Researcher: The target is SecB from Lactiplantibacillus plantarum: MEHTNGPVIKFQGYRIKKIKYNLYTPDDFNTKISDEGTEKLSFSISLSDDHKVGQVEMKTGFSNESNFQIGEVSVIGQFNINPSVTEREQIKMYLSQNGAAMLYPYVRVITSMITALDKGNVSILKTVNFTEFSE
The starting nanobody is: QVQLQESGGGLVQAGGSLRLSCAVSGITSPPEAMYWYRQAPGKQRELVAIIFIDGVSSYADSAKGRFTISRDNTKNTVYLQMDNLKPEDTAVYYCNAYHRGRNYWGQGTQVTVSS

This is the structural model for those sequences.
């Protein structure tokens, strides 16, 4: 039917597995970046025993240097496997190629949103003394 | 229409270096991801490195620390700098591009590392 002509994998969605986002003093930040850097992007593939469902887990670190913050995110994408494709190594190749390429934009947006939530500039309204105008 | 052309392979002594290139033609925007794979005789094709459109990259364990993937989006070209080459790196190296929901393969370039 149409599944024999359809894509090998279909993206079903993602789940955030982990968010880590910490503020440091400037000295501690500089030391951590110099000594450890941030976690480099990596991903891993898993496939269900019946070959119907595959997963791509993508993990990466990032930093917000202007605000002395370091973060890490791990995201899991879930994919349905076209039943017409049965060879395990071929499925894993599609997950590492198409799966990683489909999941990466979400990881990129998630890291951007985390840093955007914490701009470092806060507008605080001045305290107004209302007691002078009341009874 | 989309075509990938690898170049830069050849014969090199162990400890040497090579720089592979892969130019993508027939597209109007940079590929979302580009890959290097390799296949040694009698072995299955394996991922060496991936690079996304924004330059973020990831490497197989066998390539970490020795190989560097990079891309030039103005030329739609991906590169693989291979340093400290070992006989085990002997393989046909294939370029792959993920573009608009499809994968495209090059024909491969031979890398041979002699002891």
């Amino acid at each position: 039917m149409e599944h024999t002509n359809g894509p090998v994998i279909k993206f079903q969605g993602y789940r955030i597995k982990k968010i880590k986002y910490n503020l440091y003093t400037p000295d501690d930040f500089n030391t951590k970046i110099s000594d450890e850097g941030t976690e480099k992007l990596s991903f891993s593939i898993s496939l269900s025993d019946d070959h119907k469902v595959g997963q791509v887990e993508m993990k990466t670190g990032f930093s917000n240097e202007s605000n002395f913050q370091i973060g890490e995110v791990s995201v899991i994408g879930q994919f349905n496997i076209n039943p017409s494709v049965t060879e395990r190594e071929q499925i894993k190749m599609y997950l590492s190629q198409n799966g990683a390429a489909m999941l990466y934009p979400y990881v990129r947006v998630i890291t951007s949103m985390i840093t955007a939530l914490d701009k470092g500039n806060v507008s605080i309204l001045k305290t107004v003394n209302f007691t002078e105008f009341s009874e | 229409q989309v075509q990938l052309q690898e170049s830069g392979g050849g014969l090199v002594q162990a400890g040497g270096s090579l720089r592979l290139s892969c130019a993508v033609s027939g597209i109007t925007s940079p590929p979302e991801a580009m890959y290097w794979y390799r296949q040694a005789p009698g072995k299955q094709r394996e991922l060496v490195a991936i690079i996304f459109i924004d330059g973020v990259s990831s490497y197989a364990d066998s390539a970490k620390g020795r190989f560097t993937i990079s891309r030039d989006n103005t030329k739609n070209t991906v590169y693989l700098q291979m340093d400290n080459l070992k006989p085990e790196d002997t393989a046909v190296y294939y370029c792959n591009a993920y573009h608009r929901g499809r994968n495209y393969w090059g024909q491969g370039t031979q890398v041979t590392v002699s002891s």
Where does it sit?

Modeller: Against the target's helical residues between E89 and R108, plus loop residue L41 and strand residues S42, F43 and M58. Numbering is sequential along each chain, not by an antibody scheme. Every structure and outcome here is predicted, not measured.

Researcher: In CDR2, binder D54 hydrogen-bonds to target Y104 and forms a salt bridge with R108, while binder S57 grazes target L41. Does D54N+S57A hold on more tightly?

Modeller: Seemingly not; its predicted grip loosens greatly. No reliable pose emerges. Losing the charge opposite R108 may be responsible, though two residues change.

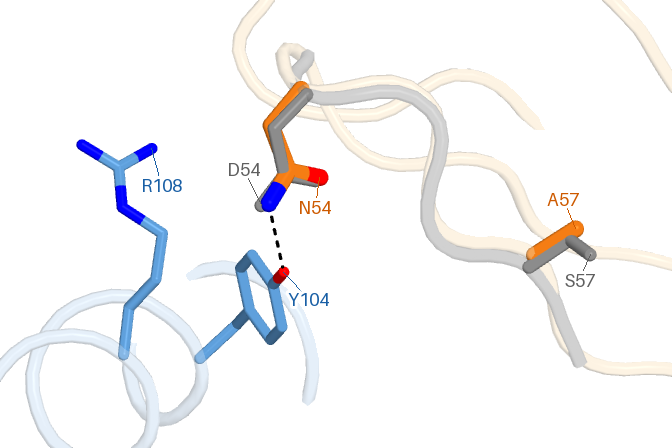
D54N+S57A near target Y104 and R108, with old side chains gray, new ones orange and target residues blue. Each close-up shows one of several predicted models, with close polar atoms joined by dashes; the text follows the consensus of the predictions, so the two can differ.

Researcher: Binder V56 rests against target L41 and Y104, and Y98, in CDR3, against target N98 and A101. Does V56Y+Y98H make the binder less effective?

Modeller: Yes, far less, by prediction. The model cannot place it confidently. Tyrosine may crowd position 56, or histidine may cover the helix poorly.

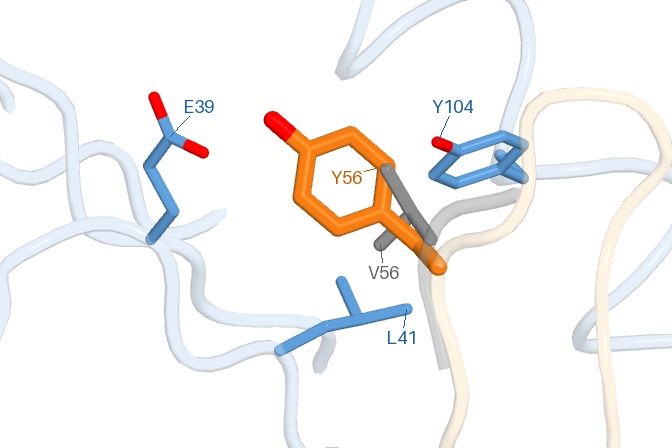
V56Y near target E39, L41 and Y104.

Researcher: Binder N103 touches target Q97 and hydrogen-bonds to N98, which Y98 also contacts. Claim: Y98F+N103Q and the starting design bind about equally.

Modeller: False; the mutant is predicted to bind far worse. Its position is uncertain. Glutamine's extra length may misplace the amide, but the tyrosine hydroxyl goes too.

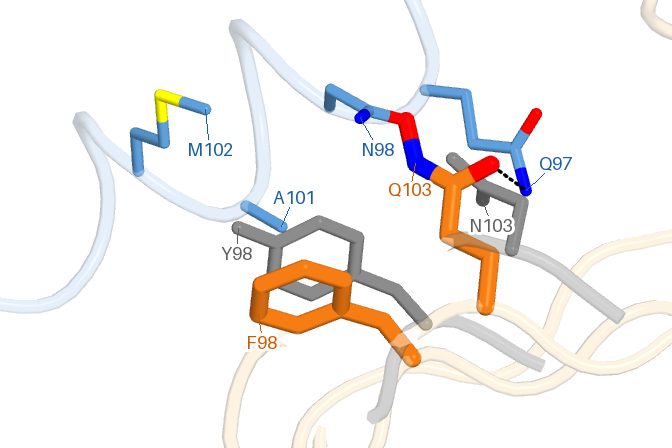
Y98F+N103Q near target Q97, N98, A101 and M102.

Researcher: Binder Y35, in CDR1, lies against target Q97 and hydrogen-bonds to its backbone; binder R100 has no lasting contact. Can I order Y35T+R100N without losing binding?

Modeller: Yes, predicted binding improves, making this the best design so far. T35 only brushes Q97 and N100 stays clear of the target. However, binder Y37 and N103 gain hydrogen bonds to target S96 and Q97 respectively, and binder S58 reaches target F43. Removing the ring may let the surfaces settle together, though neither substitution is isolated.

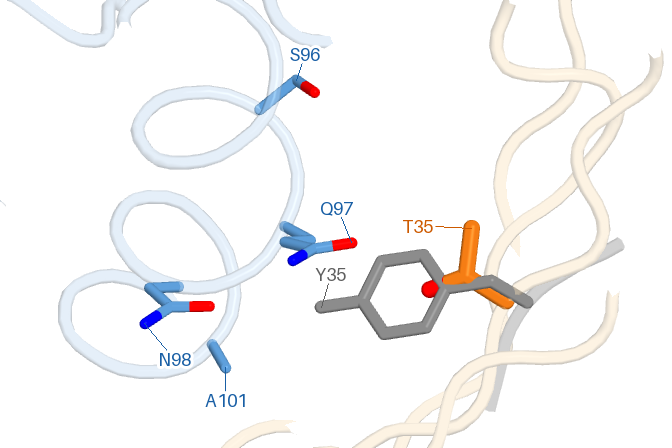
Y35T near target S96, Q97, N98 and A101.

Researcher: On that design, does D54S+S57N improve affinity? Binder D54 still engages target Y104 and R108, with S57 skimming L41.

Modeller: No, predicted affinity drops sharply. There is no dependable pose. Serine is short and uncharged, plausibly a poor partner for R108.

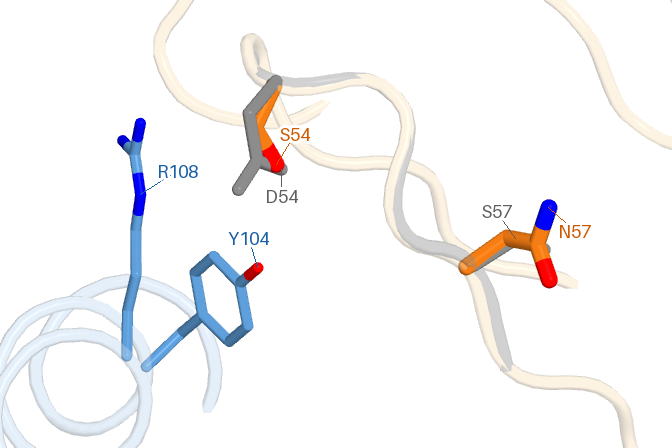
D54S+S57N overlaid on the earlier pose, near target Y104 and R108.

Researcher: Binder Y98 now covers target N98, A101 and M102. Is Y98F alone favourable or unfavourable?

Modeller: Unfavourable, in the prediction. Phenylalanine touches the same three residues, so the contacts don't explain why the hydroxyl helps.

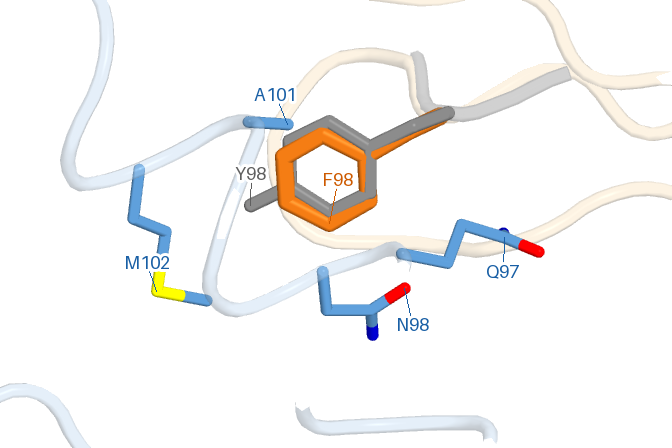
Y98F near target Q97, N98, A101 and M102.

Researcher: Does D54E+S57T grip more tightly? It replaces the binder's aspartate at target Y104 and R108, and its serine beside L41.

Modeller: Seemingly not; the modelled grip is far looser. No convincing complex forms, although glutamate keeps the charge. Side-chain length may matter too, or T57 may interfere.

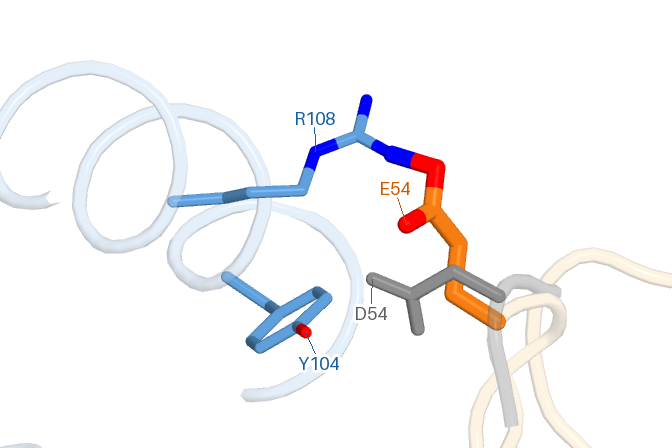
D54E near target Y104 and R108.

Researcher: Binder A33 just reaches target A101, and N103 hydrogen-bonds to target Q97 and N98. Is A33Y+N103S less effective?

Modeller: Yes, it is expected to bind much less well. The pose is unresolved. Tyrosine may collide with the helix, or serine may fall short of those partners.

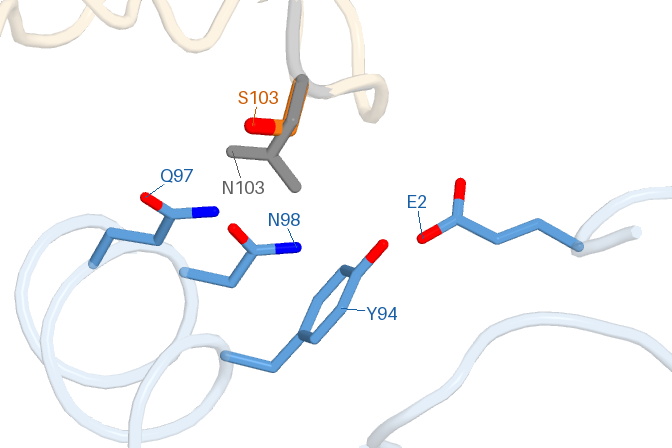
N103S overlaid on the earlier pose, near target Y94, Q97 and N98.

Researcher: Binder S57 grazes target L41, while S58 hydrogen-bonds to its backbone and touches both L41 and F43. Claim: S57A+S58A matches the best design so far.

Modeller: False; it is predicted to bind better and is carried forward. A57 still grazes L41. A58 loses the hydrogen bond but keeps both neighbours, binder F52 regains a contact with L41, and binder Y37 loses its bond to target S96. A methyl group may suit this greasy patch better than a hydroxyl, though the credit cannot be divided.

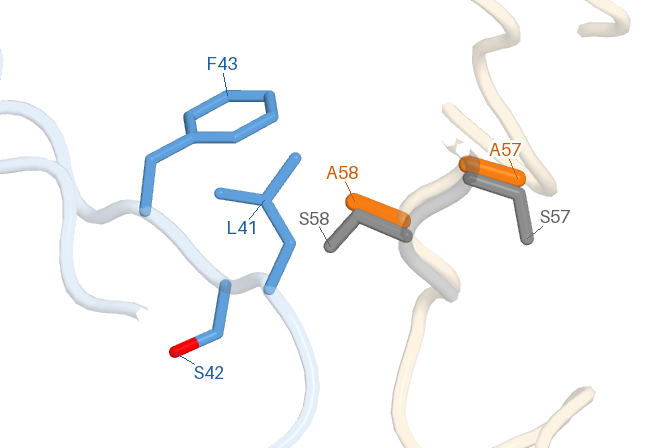
S57A+S58A near target L41, S42 and F43.

Researcher: Binder D54 retains target Y104 and R108, and N100 makes no steady contact. Can I order D54N+N100T without losing binding?

Modeller: No, predicted binding falls steeply. The model finds no trustworthy placement. D54N has now fared badly with two different companions, which points toward the missing charge.

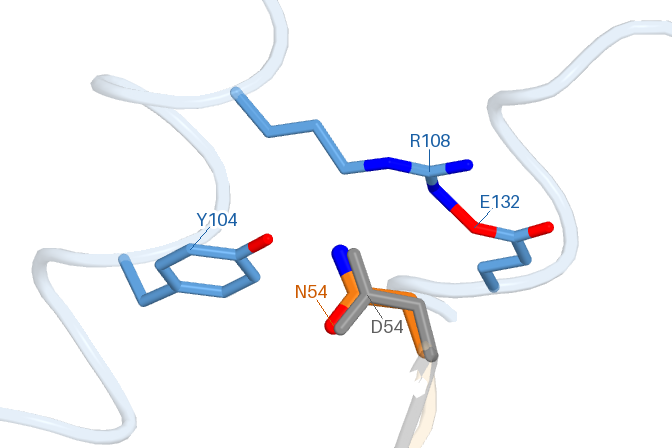
D54N overlaid on the earlier pose, near target Y104, R108 and E132.

Researcher: Does D54M+A57M raise affinity, replacing that same salt-bridging aspartate and the alanine beside target L41?

Modeller: No, computed affinity is far lower. Placement is again uncertain. Methionine cannot pair with arginine's charge, and the added bulk may hurt.

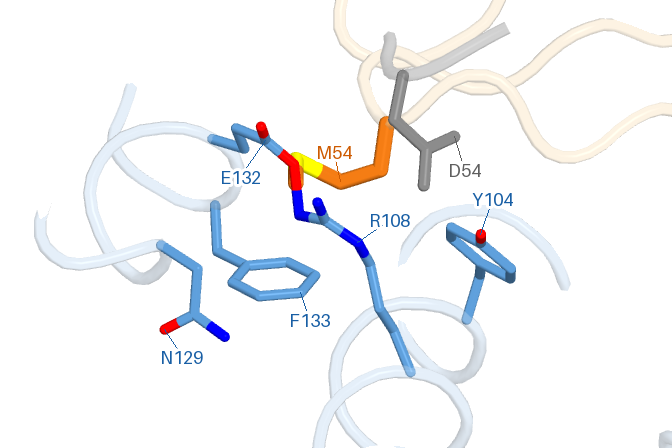
D54M overlaid on the earlier pose, near target Y104, R108 and E132.

Researcher: Binder N96, in CDR3, presses against target Q97 and hydrogen-bonds to it. Is N96S favourable or unfavourable?

Modeller: Predicted to be favourable, so it becomes the best design so far. Serine keeps the bond with less bulk. Binder T35 now bonds to Q97 and Y98 leans on it, while binder Y37 and N103 lose their bonds to it. The smaller residue perhaps gives Q97 room to sit better.

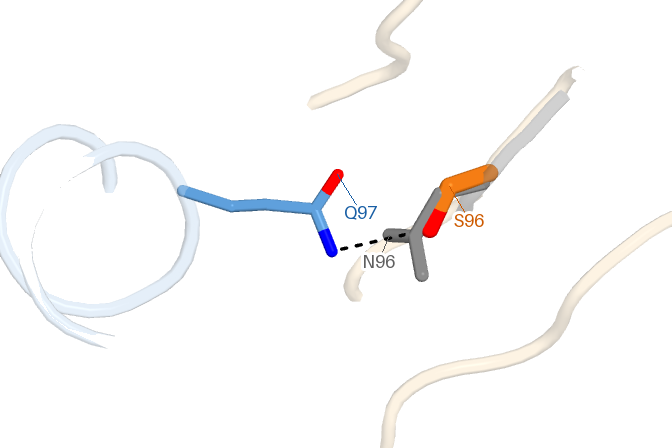
N96S beside target Q97.

Researcher: Binder V56 sits against target L41 and Y104; N103 now touches target Y94 and hydrogen-bonds to N98. Does V56T+N103F hold more tightly?

Modeller: Seemingly not; the predicted hold is much weaker. No pose is well supported. Threonine brings polarity to a nonpolar contact, and phenylalanine cannot keep the side-chain hydrogen bond; either could matter.

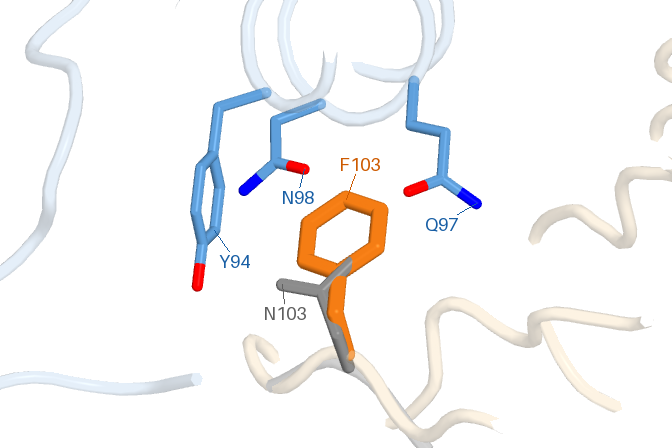
N103F near target Y94, Q97 and N98.

Researcher: Binder D54 still engages target Y104 and R108, and Y98 spans target Q97, N98 and A101. Is D54T+Y98L less effective?

Modeller: Yes, less effective by prediction. T54 keeps the Y104 bond and touches R108 without a salt bridge, and L98 loses A101. Those losses probably outweigh binder Y37's restored bond to target S96.

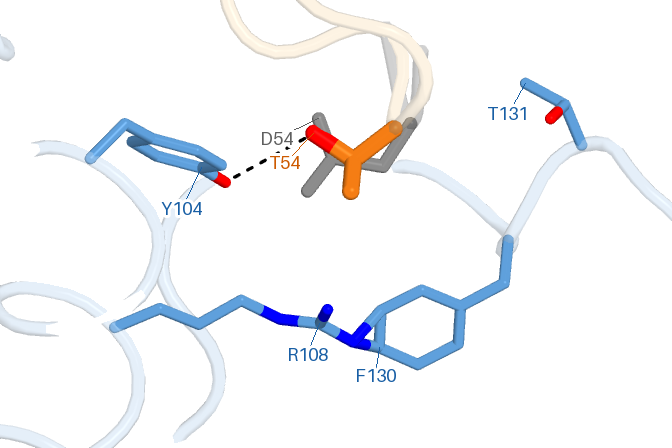
D54T near target Y104 and R108, with the old binder overlaid on the new pose.

Researcher: Binder T35 hydrogen-bonds to target Q97, and F52 nestles among target L41, A100, A101 and Y104. Claim: T35L+F52Q binds about as well as the best design so far.

Modeller: False; modelled binding is far worse. The complex is poorly defined. Leucine has no hydroxyl for Q97, and glutamine likely suits the hydrophobic patch badly.

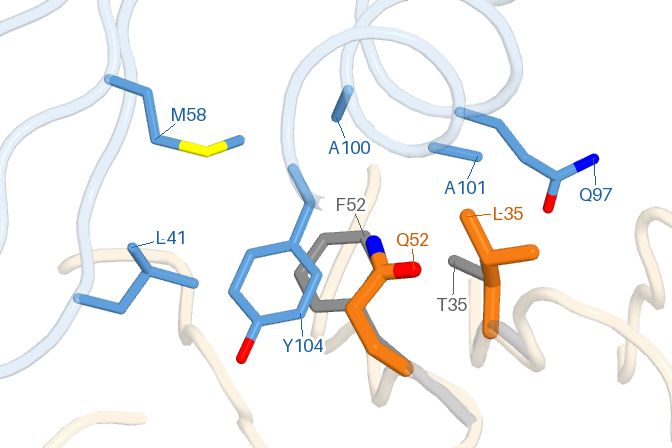
T35L+F52Q overlaid on the earlier pose, near target L41, Q97, A100, A101 and Y104.

Researcher: Can I order F52W+Y98L without losing binding? It replaces the binder's ring in that patch and the one over target Q97, N98 and A101.

Modeller: No, binding is expected to drop greatly. No credible pose appears. Y98L retained one alongside D54T, so tryptophan's bulk is a suspect.

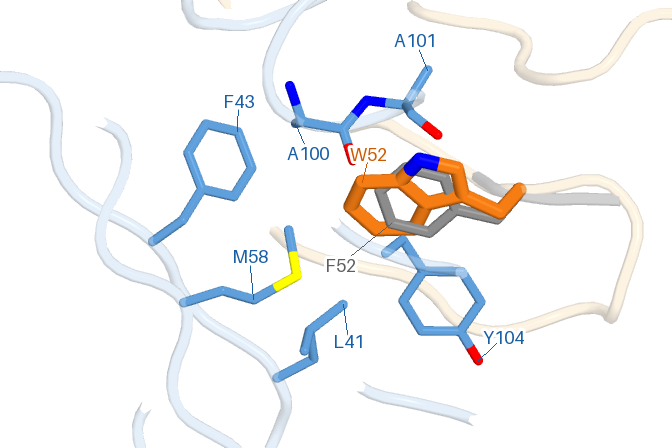
F52W overlaid on the earlier pose, near target L41, F43, A100, A101 and Y104.

Researcher: Which design is best overall?

Modeller: Y35T+S57A+S58A+N96S+R100N, with a confidently modelled interface and far better predicted binding than the start: QVQLQESGGGLVQAGGSLRLSCAVSGITSPPEAMTWYRQAPGKQRELVAIIFIDGVAAYADSAKGRFTISRDNTKNTVYLQMDNLKPEDTAVYYCSAYHNGRNYWGQGTQVTVSS

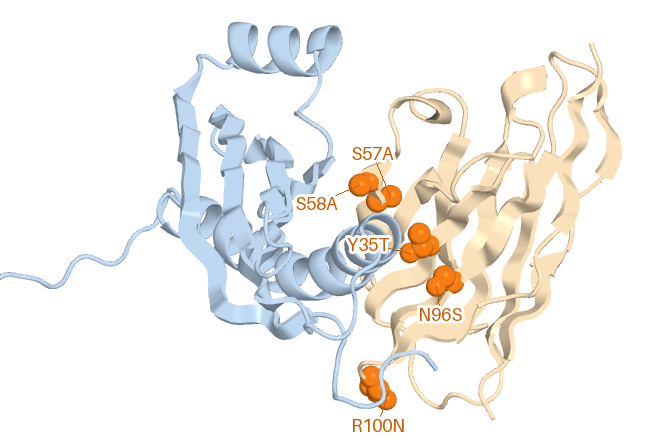
The final complex, with the target pale blue, the binder pale orange and changed side chains as orange spheres.

Researcher: What does this target want from a binder?

Modeller: The predictions favour aspartate at binder position 54, facing target Y104 and R108. They favour nonpolar binder residues, I50, F52, V56 and A58, over the patch around target L41 and F43. Target Q97 suits the small hydroxyl-bearing pair T35 and S96, and target N98 suits binder Y98 and N103. Framework residues Y37 and W105 cover target M93.

The predictions argue against removing Y98's hydroxyl, replacing D54 or N103, and adding bulk or polarity at binder positions 52 and 56. Only the first of these warnings rests on a single substitution; the others are inferred from pairs.